# Mutating a nanobody against a Streptomyces transcriptional regulator

The target, a winged helix-turn-helix transcriptional regulator from Streptomyces: MAVLVLGELGRNGTSRFGQLRQALAGVSEKMLTQTLRTLERDGLVSRTVYPEVPPHVEYELTALARRYGNR

The starting nanobody, numbered sequentially along the chain: QVQLVESGGGSVQAGGSLRLSCVASGDISDDYAFGWFRQAPGKEREGVAALIKSNGNTYYADSVKGRFTVSLDNAKNTVYLQMNSLKPEDTALYYCAAWHLDYASPNLDSGDYYWGQGTQVTVSA

Predicted complex (target, then binder):
């Protein structure tokens, strides 16, 4: 799961949750949420909440994750 | 399912205050946000304030910053909007909403949002 999420972010850049779920057919919302939380905690994904109403949430690779992807 | 019931609307003179309440019931996880939206006649629904259940962070439209405060009583799943220094421009039908912070589309008509029935706020000059 984590590799698929990182790959998708590498291909498409900054993405919303719905874009990731759409690209990763067959992935449940719960599975994707847990994976994104793990990747954020591990420093591989950055989650940004923009201060508007409703708040706008985006995910992108960190510099660390891009270095792993180059290997 | 989530159900939302608003109360506290009414009529007030400019400069006055009102407090809206929204009782949420159903299956609500800490991943949810609560918010207040408003719609004046002939206008699109716009966001007013939001609060993230898990951490209590709040967000406001620029037009209400410093005048409105959103808050949550977690024990009662009740969301409040304290509206101070009210202006005629604040006149609208006010809706409480709940949505999953991460899942929800920015399109308010997407089906990702639970909505209350609305409570009218009228501010006279």
């Amino acid at each position: 799961m984590a590799v698929l999420v990182l790959g998708e972010l590498g291909r498409n850049g900054t993405s919303r949750f719905g874009q990731l779920r759409q690209a990763l057919a067959g992935v449940s919302e719960k599975m994707l949420t847990q994976t994104l939380r793990t990747l954020e905690r591990d420093g591989l994904v950055s989650r940004t909440v923009y201060p508007e109403v409703p708040p706008h949430v985006e995910y992108e690779l960190t510099a660390l994750a891009r270095r792993y992807g180059n290997r | 399912q989530v159900q939302l019931v608003e109360s506290g609307g009414g009529s007030v003179q400019a400069g006055g205050s009102l407090r809206l309440s929204c009782v949420a019931s159903g299956d609500i996880s800490d991943d949810y946000a609560f918010g207040w939206f408003r719609q004046a006649p002939g206008k699109e629904r716009e966001g007013v304030a939001a609060l993230i259940k898990s951490n209590g962070n709040t967000y406001y439209a620029d037009s209400v910053k410093g005048r409105f405060t959103v808050s949550l009583d977690n024990a009662k799943n009740t969301v409040y909007l304290q509206m101070n220094s009210l202006k005629p421009e604040d006149t609208a039908l006010y809706y409480c909403a709940a949505w999953h912070l991460d899942y929800a589309s920015p399109n308010l008509d997407s089906g990702d949002y639970y909505w209350g029935q609305g409570t009218q706020v009228t501010v006279s000059a």

All structures and outcomes here are computed, and none has been confirmed by experiment.

## Trial 1. What does lysine in place of the nanobody's Asp112 do?

In the starting design, our first reference, this CDR3 aspartate has no steady target contact. The mutation is predicted to boost binding, and the variant becomes the reference. Lys112 forms a salt bridge with the target's Glu29, which may outweigh the like charge of target Arg21 nearby.

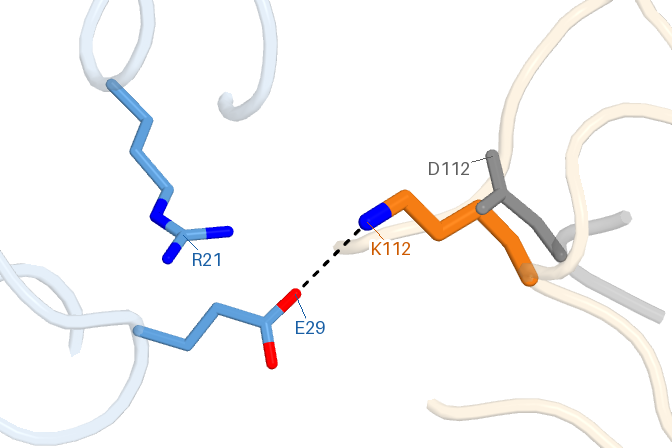
Lysine in place of Asp112 near target Arg21 and Glu29, with the old side chain gray, the new one orange and target residues blue. Here and below, any dashes link polar atoms that lie close in one sampled model; the text follows the consensus of the predictions, so the two can differ.

## Trial 2. What about isoleucine in place of Leu101, glutamate in place of Asp102 and serine in place of Pro106?

All three lie in CDR3. On the target, Leu101 packs against Pro55 and Val57, Asp102 forms salt bridges with Arg37 and Arg47 and a hydrogen bond with Tyr59, and Pro106 rests on Arg16.

Predicted affinity falls, so the reference stays. Ile101 only grazes target Arg47 and Val57, and Ser106 has no steady contact. Glu102 gains target Phe17 but loses Arg37. Any of these losses could be responsible.

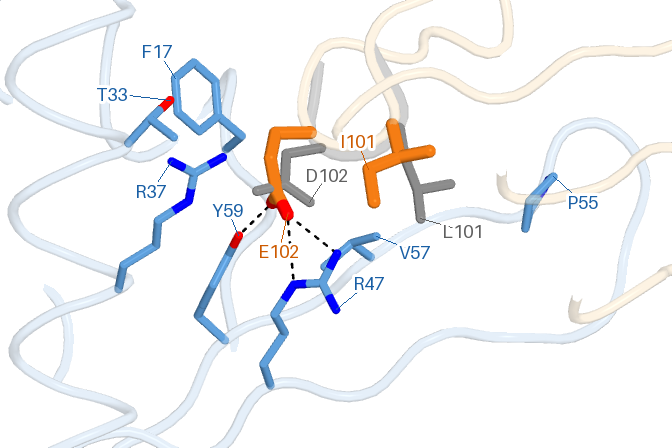
Isoleucine in place of Leu101 and glutamate in place of Asp102, with target Arg37, Arg47, Val57 and Tyr59.

## Trial 3. How does lysine in place of Leu101 fare?

Leu101 lies against the target's Pro55 and Val57. This mutation is predicted to be severely damaging and is dropped. The model cannot place the variant reliably, perhaps because a charge is costly on this nonpolar patch.

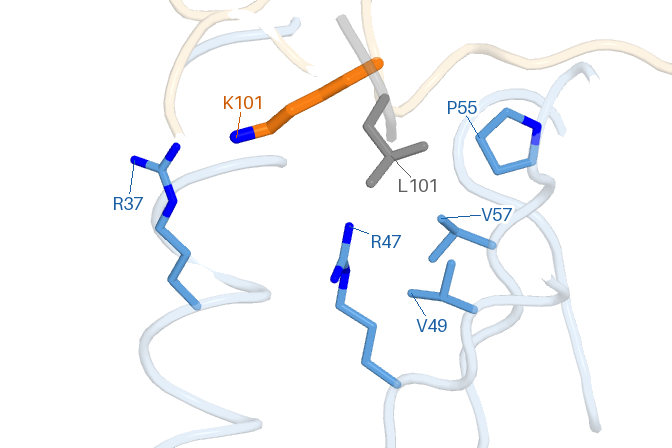
Lysine in place of Leu101, with target Pro55 and Val57.

## Trial 4. What happens with tyrosine in place of Asp102?

The aspartate engages target Arg37, Arg47 and Tyr59. Predicted affinity falls sharply, and Asp102 stays. Tyrosine packs against target Thr33 and Arg47 but makes no salt bridge, and the neighboring Tyr103 loses its hydrogen bond to Thr33. A bulky neutral ring seems ill suited to this positively charged site.

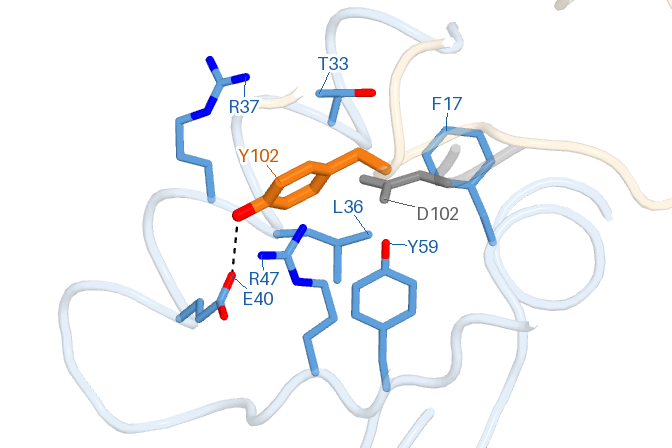
Tyrosine in place of Asp102, with target Thr33, Arg37, Arg47 and Tyr59.

## Trial 5. What is the effect of leucine in place of Tyr103?

This CDR3 tyrosine packs against the target's helical residues Phe17 and Glu29 and hydrogen-bonds to Thr33. Leucine is predicted to diminish binding and is not kept. It retains the packing but cannot form the hydrogen bond, a likely source of the loss.

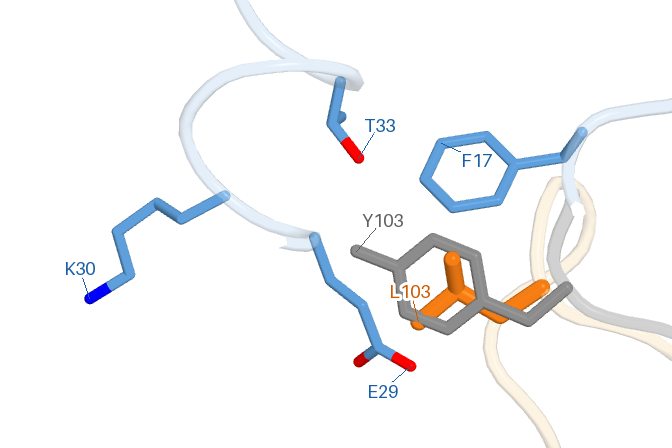
Leucine in place of Tyr103, with target Phe17, Glu29 and Thr33.

## Trial 6. What about valine in place of Ala33, tryptophan in place of Tyr103 and glycine in place of Ser105?

Ala33, in CDR1, has no steady target contact. In CDR3, Tyr103 meets target Phe17, Glu29 and Thr33, while Ser105 brushes Arg16 and Pro54.

The combination is predicted to be advantageous and becomes the reference. Trp103 preserves tyrosine's contacts, hydrogen bond included. Val33 has no steady contact, Gly105 skims target Arg16, and the nanobody's Ala50 gains target Val53. The larger ring may fit better, but this trial cannot apportion credit.

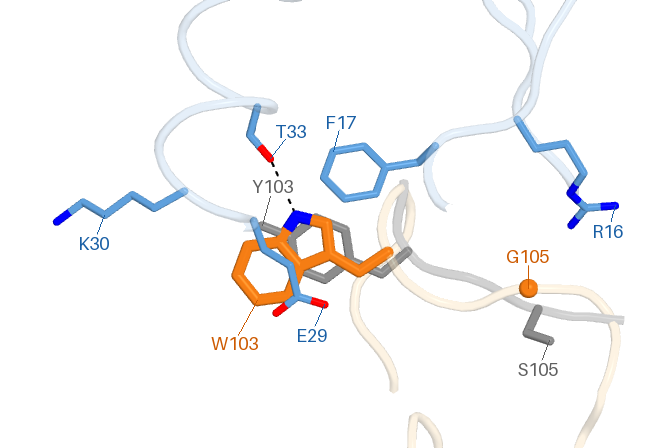
Tryptophan in place of Tyr103 and glycine in place of Ser105, with target Arg16, Phe17, Glu29 and Thr33.

## Trial 7. What follows from glutamate in place of Asp102, leucine in place of Trp103 and serine in place of Asn107?

Asp102 now bonds to target Arg47 and Tyr59, and Trp103 meets Phe17, Glu29 and Thr33. Asn107, also in CDR3, has no steady contact.

The set is predicted to be strongly deleterious and is discarded. Glu102 pairs with target Arg37 and Arg47, and Ser107 remains without a steady partner. The hydrogen bonds to target Tyr59 and Thr33 both disappear, which may explain the decline.

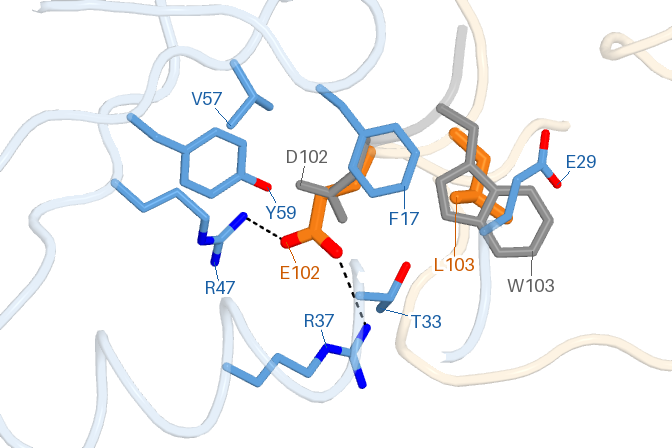
Glutamate in place of Asp102 and leucine in place of Trp103, with target Thr33, Arg37, Arg47 and Tyr59.

## Trial 8. What does aspartate in place of Trp99 do?

This CDR3 tryptophan lies against Pro54 in a target loop. The mutation is predicted to diminish binding greatly, so Trp99 remains. Aspartate makes no steady contact. The nanobody's Val33 gains target Pro55, but its Ala50 loses Val53. A small charged group probably cannot replace a broad ring against proline.

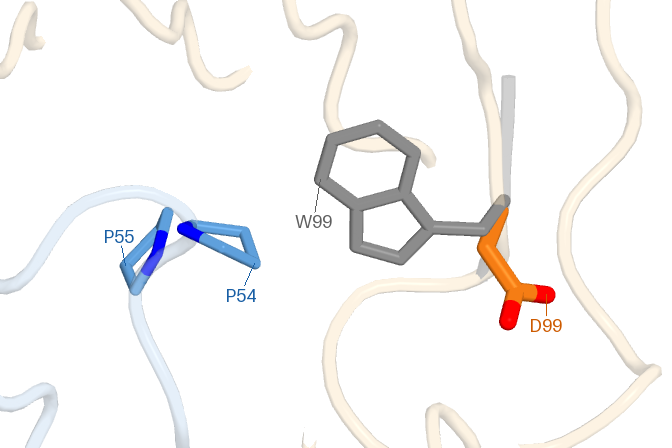
Aspartate in place of Trp99, with target Pro54 and Pro55.

## Trial 9. How does leucine in place of Ala104 fare?

Ala104, in CDR3, has no steady target contact. Predicted affinity falls steeply, and the reference is unchanged. Leucine reaches target Pro54, but the nanobody's Tyr113 loses that same proline and its Ala50 loses Val53. The added bulk appears to disturb existing packing.

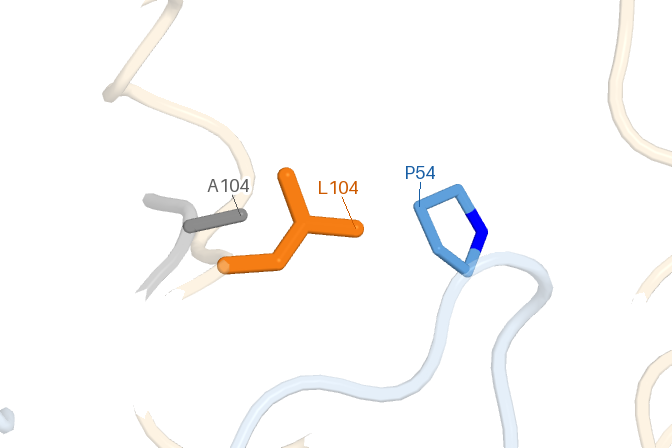
Leucine in place of Ala104, with target Pro54.

## Trial 10. What about leucine in place of Trp103 alone?

Trp103 packs against target Phe17 and Glu29 and hydrogen-bonds to Thr33. Leucine is predicted to be highly damaging and is set aside. Again the packing survives without the hydrogen bond. This mutation alone could account for the result of trial 7.

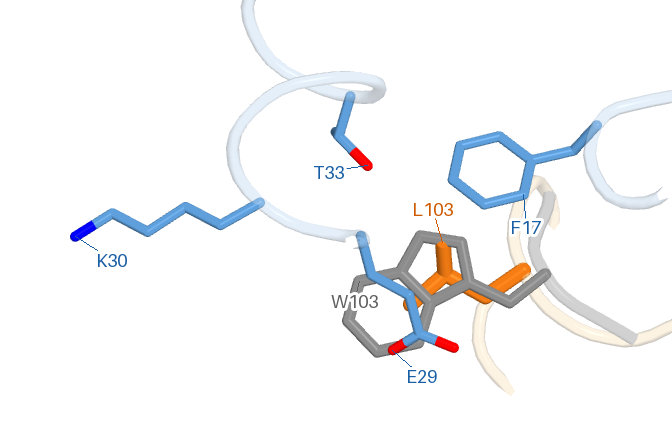
Leucine in place of Trp103, with target Phe17, Glu29 and Thr33.

## Trial 11. What happens with tyrosine in place of Gly105?

The glycine only grazes target Arg16. Tyrosine is predicted to be deleterious, so Gly105 stays. The ring finds no steady partner. Although the nanobody's Tyr59 gains target Val49, Leu101 loses target Pro55 and Pro106 loses Arg16, suggesting that CDR3 shifts to accommodate the bulk.

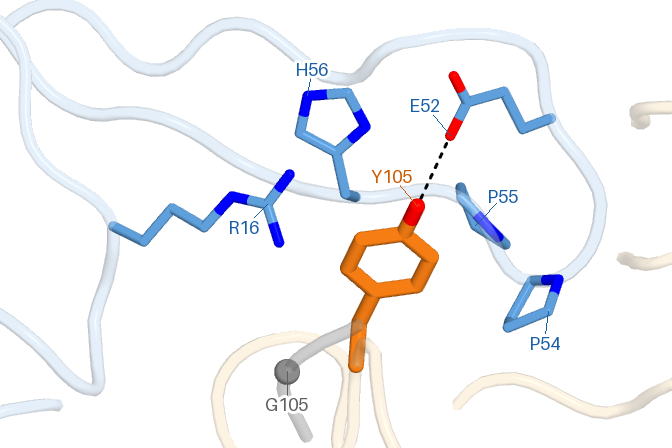
Tyrosine in place of Gly105, with target Arg16, Pro54 and Pro55.

## Trial 12. What is the effect of lysine in place of Trp103?

The tryptophan contacts target Phe17, Glu29 and Thr33. Predicted affinity falls, and Trp103 is retained. Lysine packs against Phe17 and Glu29 but misses the Thr33 hydrogen bond. Its charge near Glu29 might explain why it costs less than leucine, although no salt bridge appears.

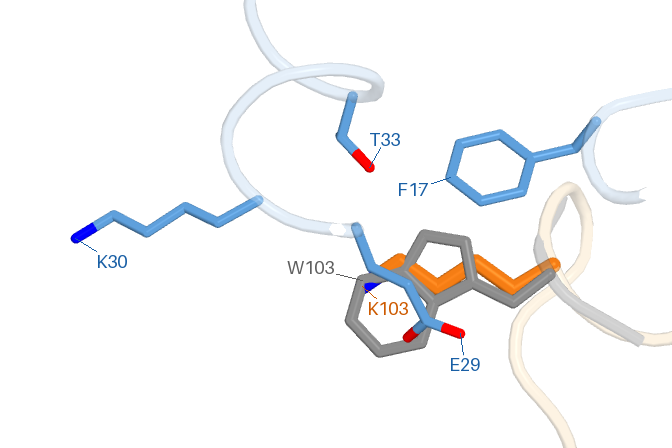
Lysine in place of Trp103, with target Phe17, Glu29 and Thr33.

## Trial 13. What does aspartate in place of Lys112 do?

Lys112 pairs with target Glu29 and sits near Arg21. Undoing the first mutation is predicted to be neutral, and the reference keeps lysine. Aspartate has no steady contact, so both attraction and repulsion vanish. They may roughly cancel here, but the contacts do not explain the contrast with trial 1.

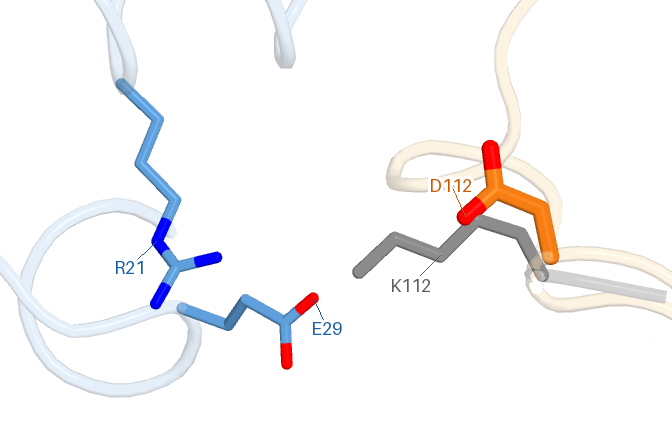
Aspartate in place of Lys112, with target Arg21 and Glu29.

## Trial 14. How does isoleucine in place of Leu101 fare alone?

Leu101 packs against target Pro55 and Val57. Isoleucine is predicted to be beneficial, making this variant the reference. It holds only Val57, but other nanobody residues gain packing: Tyr59 on target Val49, His100 on Thr33 and Asp102 on Phe17. Asp102 loses its salt bridge to target Arg47, and Lys112 is no longer close to Arg21.

The differently branched side chain may let the loop settle better. In trial 2, accompanying mutations or the earlier background may have hidden this benefit.

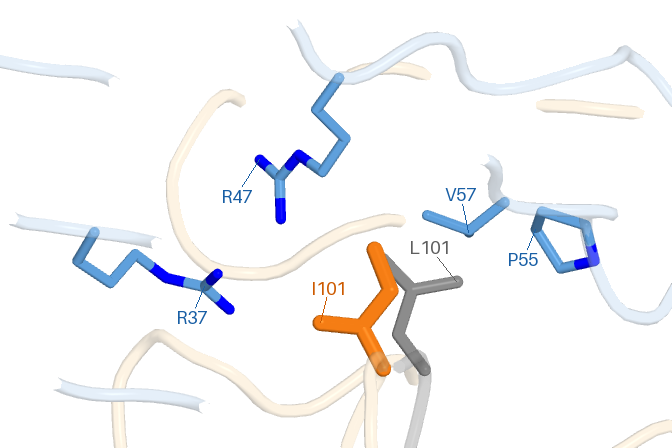
Isoleucine in place of Leu101, with target Arg47, Pro55 and Val57.

## Trial 15. What about asparagine in place of Pro106?

Pro106 now makes only glancing contact with target Arg16. The mutation is predicted to be tolerated, with no clear gain, so proline stays. Asparagine brushes target Arg16 and Pro54, while the nanobody's Tyr113 loses Pro54. Position 106 seems peripheral.

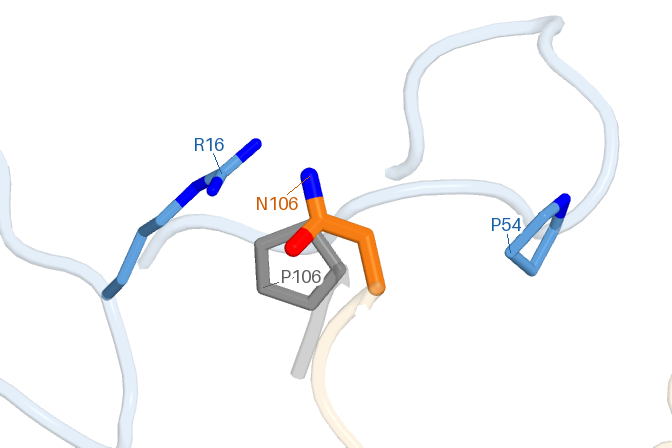
Asparagine in place of Pro106, with target Arg16 and Pro54.

## Trial 16. What follows from leucine in place of Asp31, asparagine in place of Asp102 and arginine in place of Tyr113?

Asp31 in CDR1 and Asp102 both form salt bridges with target Arg37. Asp102 also packs against target Phe17 and hydrogen-bonds to Thr33 and Tyr59. Tyr113, in CDR3, rests on target Pro54.

Together these are predicted to diminish binding drastically, and none is kept. No reliable binding arrangement emerges. Removing both acidic partners of Arg37 is a plausible cause, but so is putting a charge beside Pro54.

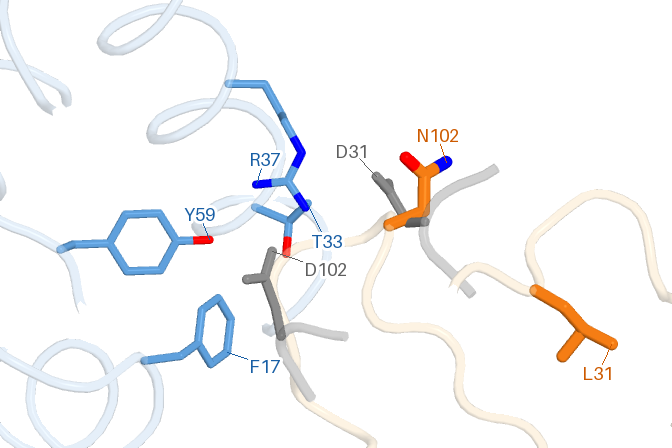
Leucine in place of Asp31 and asparagine in place of Asp102, laid onto the reference's pose, with target Phe17, Thr33, Arg37 and Tyr59.

## Trial 17. What happens with tyrosine in place of Trp103?

Trp103 now packs against target Phe17, Glu29 and Lys30, and hydrogen-bonds to Thr33 and the Glu29 backbone. Restoring tyrosine is predicted to be very damaging, so the reference stands.

Tyrosine keeps Phe17 and Glu29 but loses Lys30 and Thr33, hydrogen-bonding to Arg21 and Glu29 instead. Other contacts rearrange too, with the nanobody's Ala50 and Tyr113 losing target Val53 and Pro54. Tyrosine reached Thr33 in the starting design, so tryptophan's advantage may depend partly on the surrounding mutations.

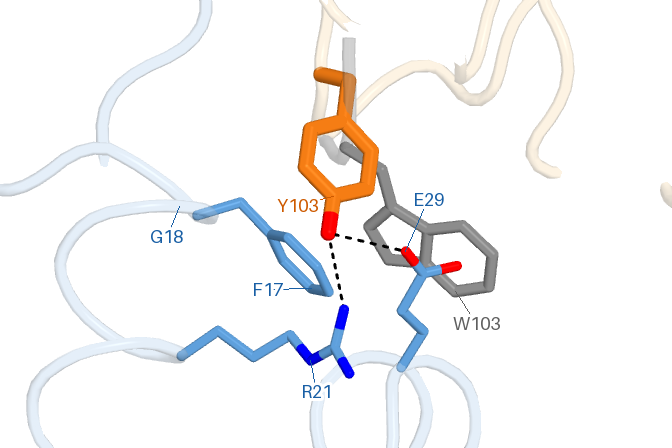
Tyrosine in place of Trp103, with the old nanobody laid onto the new pose and target Phe17, Arg21 and Glu29 shown.

## What does this target want from a binder?

The best design comes from trial 14 and carries Val33, Ile101, Trp103, Gly105 and Lys112. Its interface is modelled with confidence, and its predicted binding is far better than the starting nanobody's.

Final sequence: QVQLVESGGGSVQAGGSLRLSCVASGDISDDYVFGWFRQAPGKEREGVAALIKSNGNTYYADSVKGRFTVSLDNAKNTVYLQMNSLKPEDTALYYCAAWHIDWAGPNLDSGKYYWGQGTQVTVSA

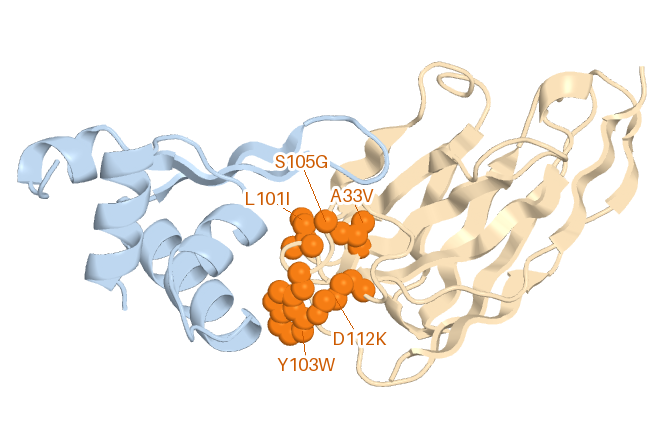
The final complex, with the target pale blue, the nanobody pale orange and side chains that differ from the start as orange spheres.

Against the target's helices, the predictions favor tryptophan at nanobody position 103, combining broad packing with a hydrogen bond to target Thr33. They also favor keeping Asp102 and Asp31 opposite target Arg37, although Asp31 is never tested alone. Lysine at 112 can pair with target Glu29 but appears optional.

Against the target's strands and proline-rich loop, they favor nonpolar and aromatic side chains. Ile101 meets target Val57, while Phe37, Trp99, Leu108 and Tyr113 gather around target Pro54. In CDR2, Ala50, Ile52 and Tyr59 together cover target Val49, Pro51, Val53 and Pro55.

The predictions argue against charge at nanobody positions 99 and 101, a bulky neutral ring at 102, large side chains at 104 and 105, and replacements at 103 that give up the hydrogen bond to target Thr33.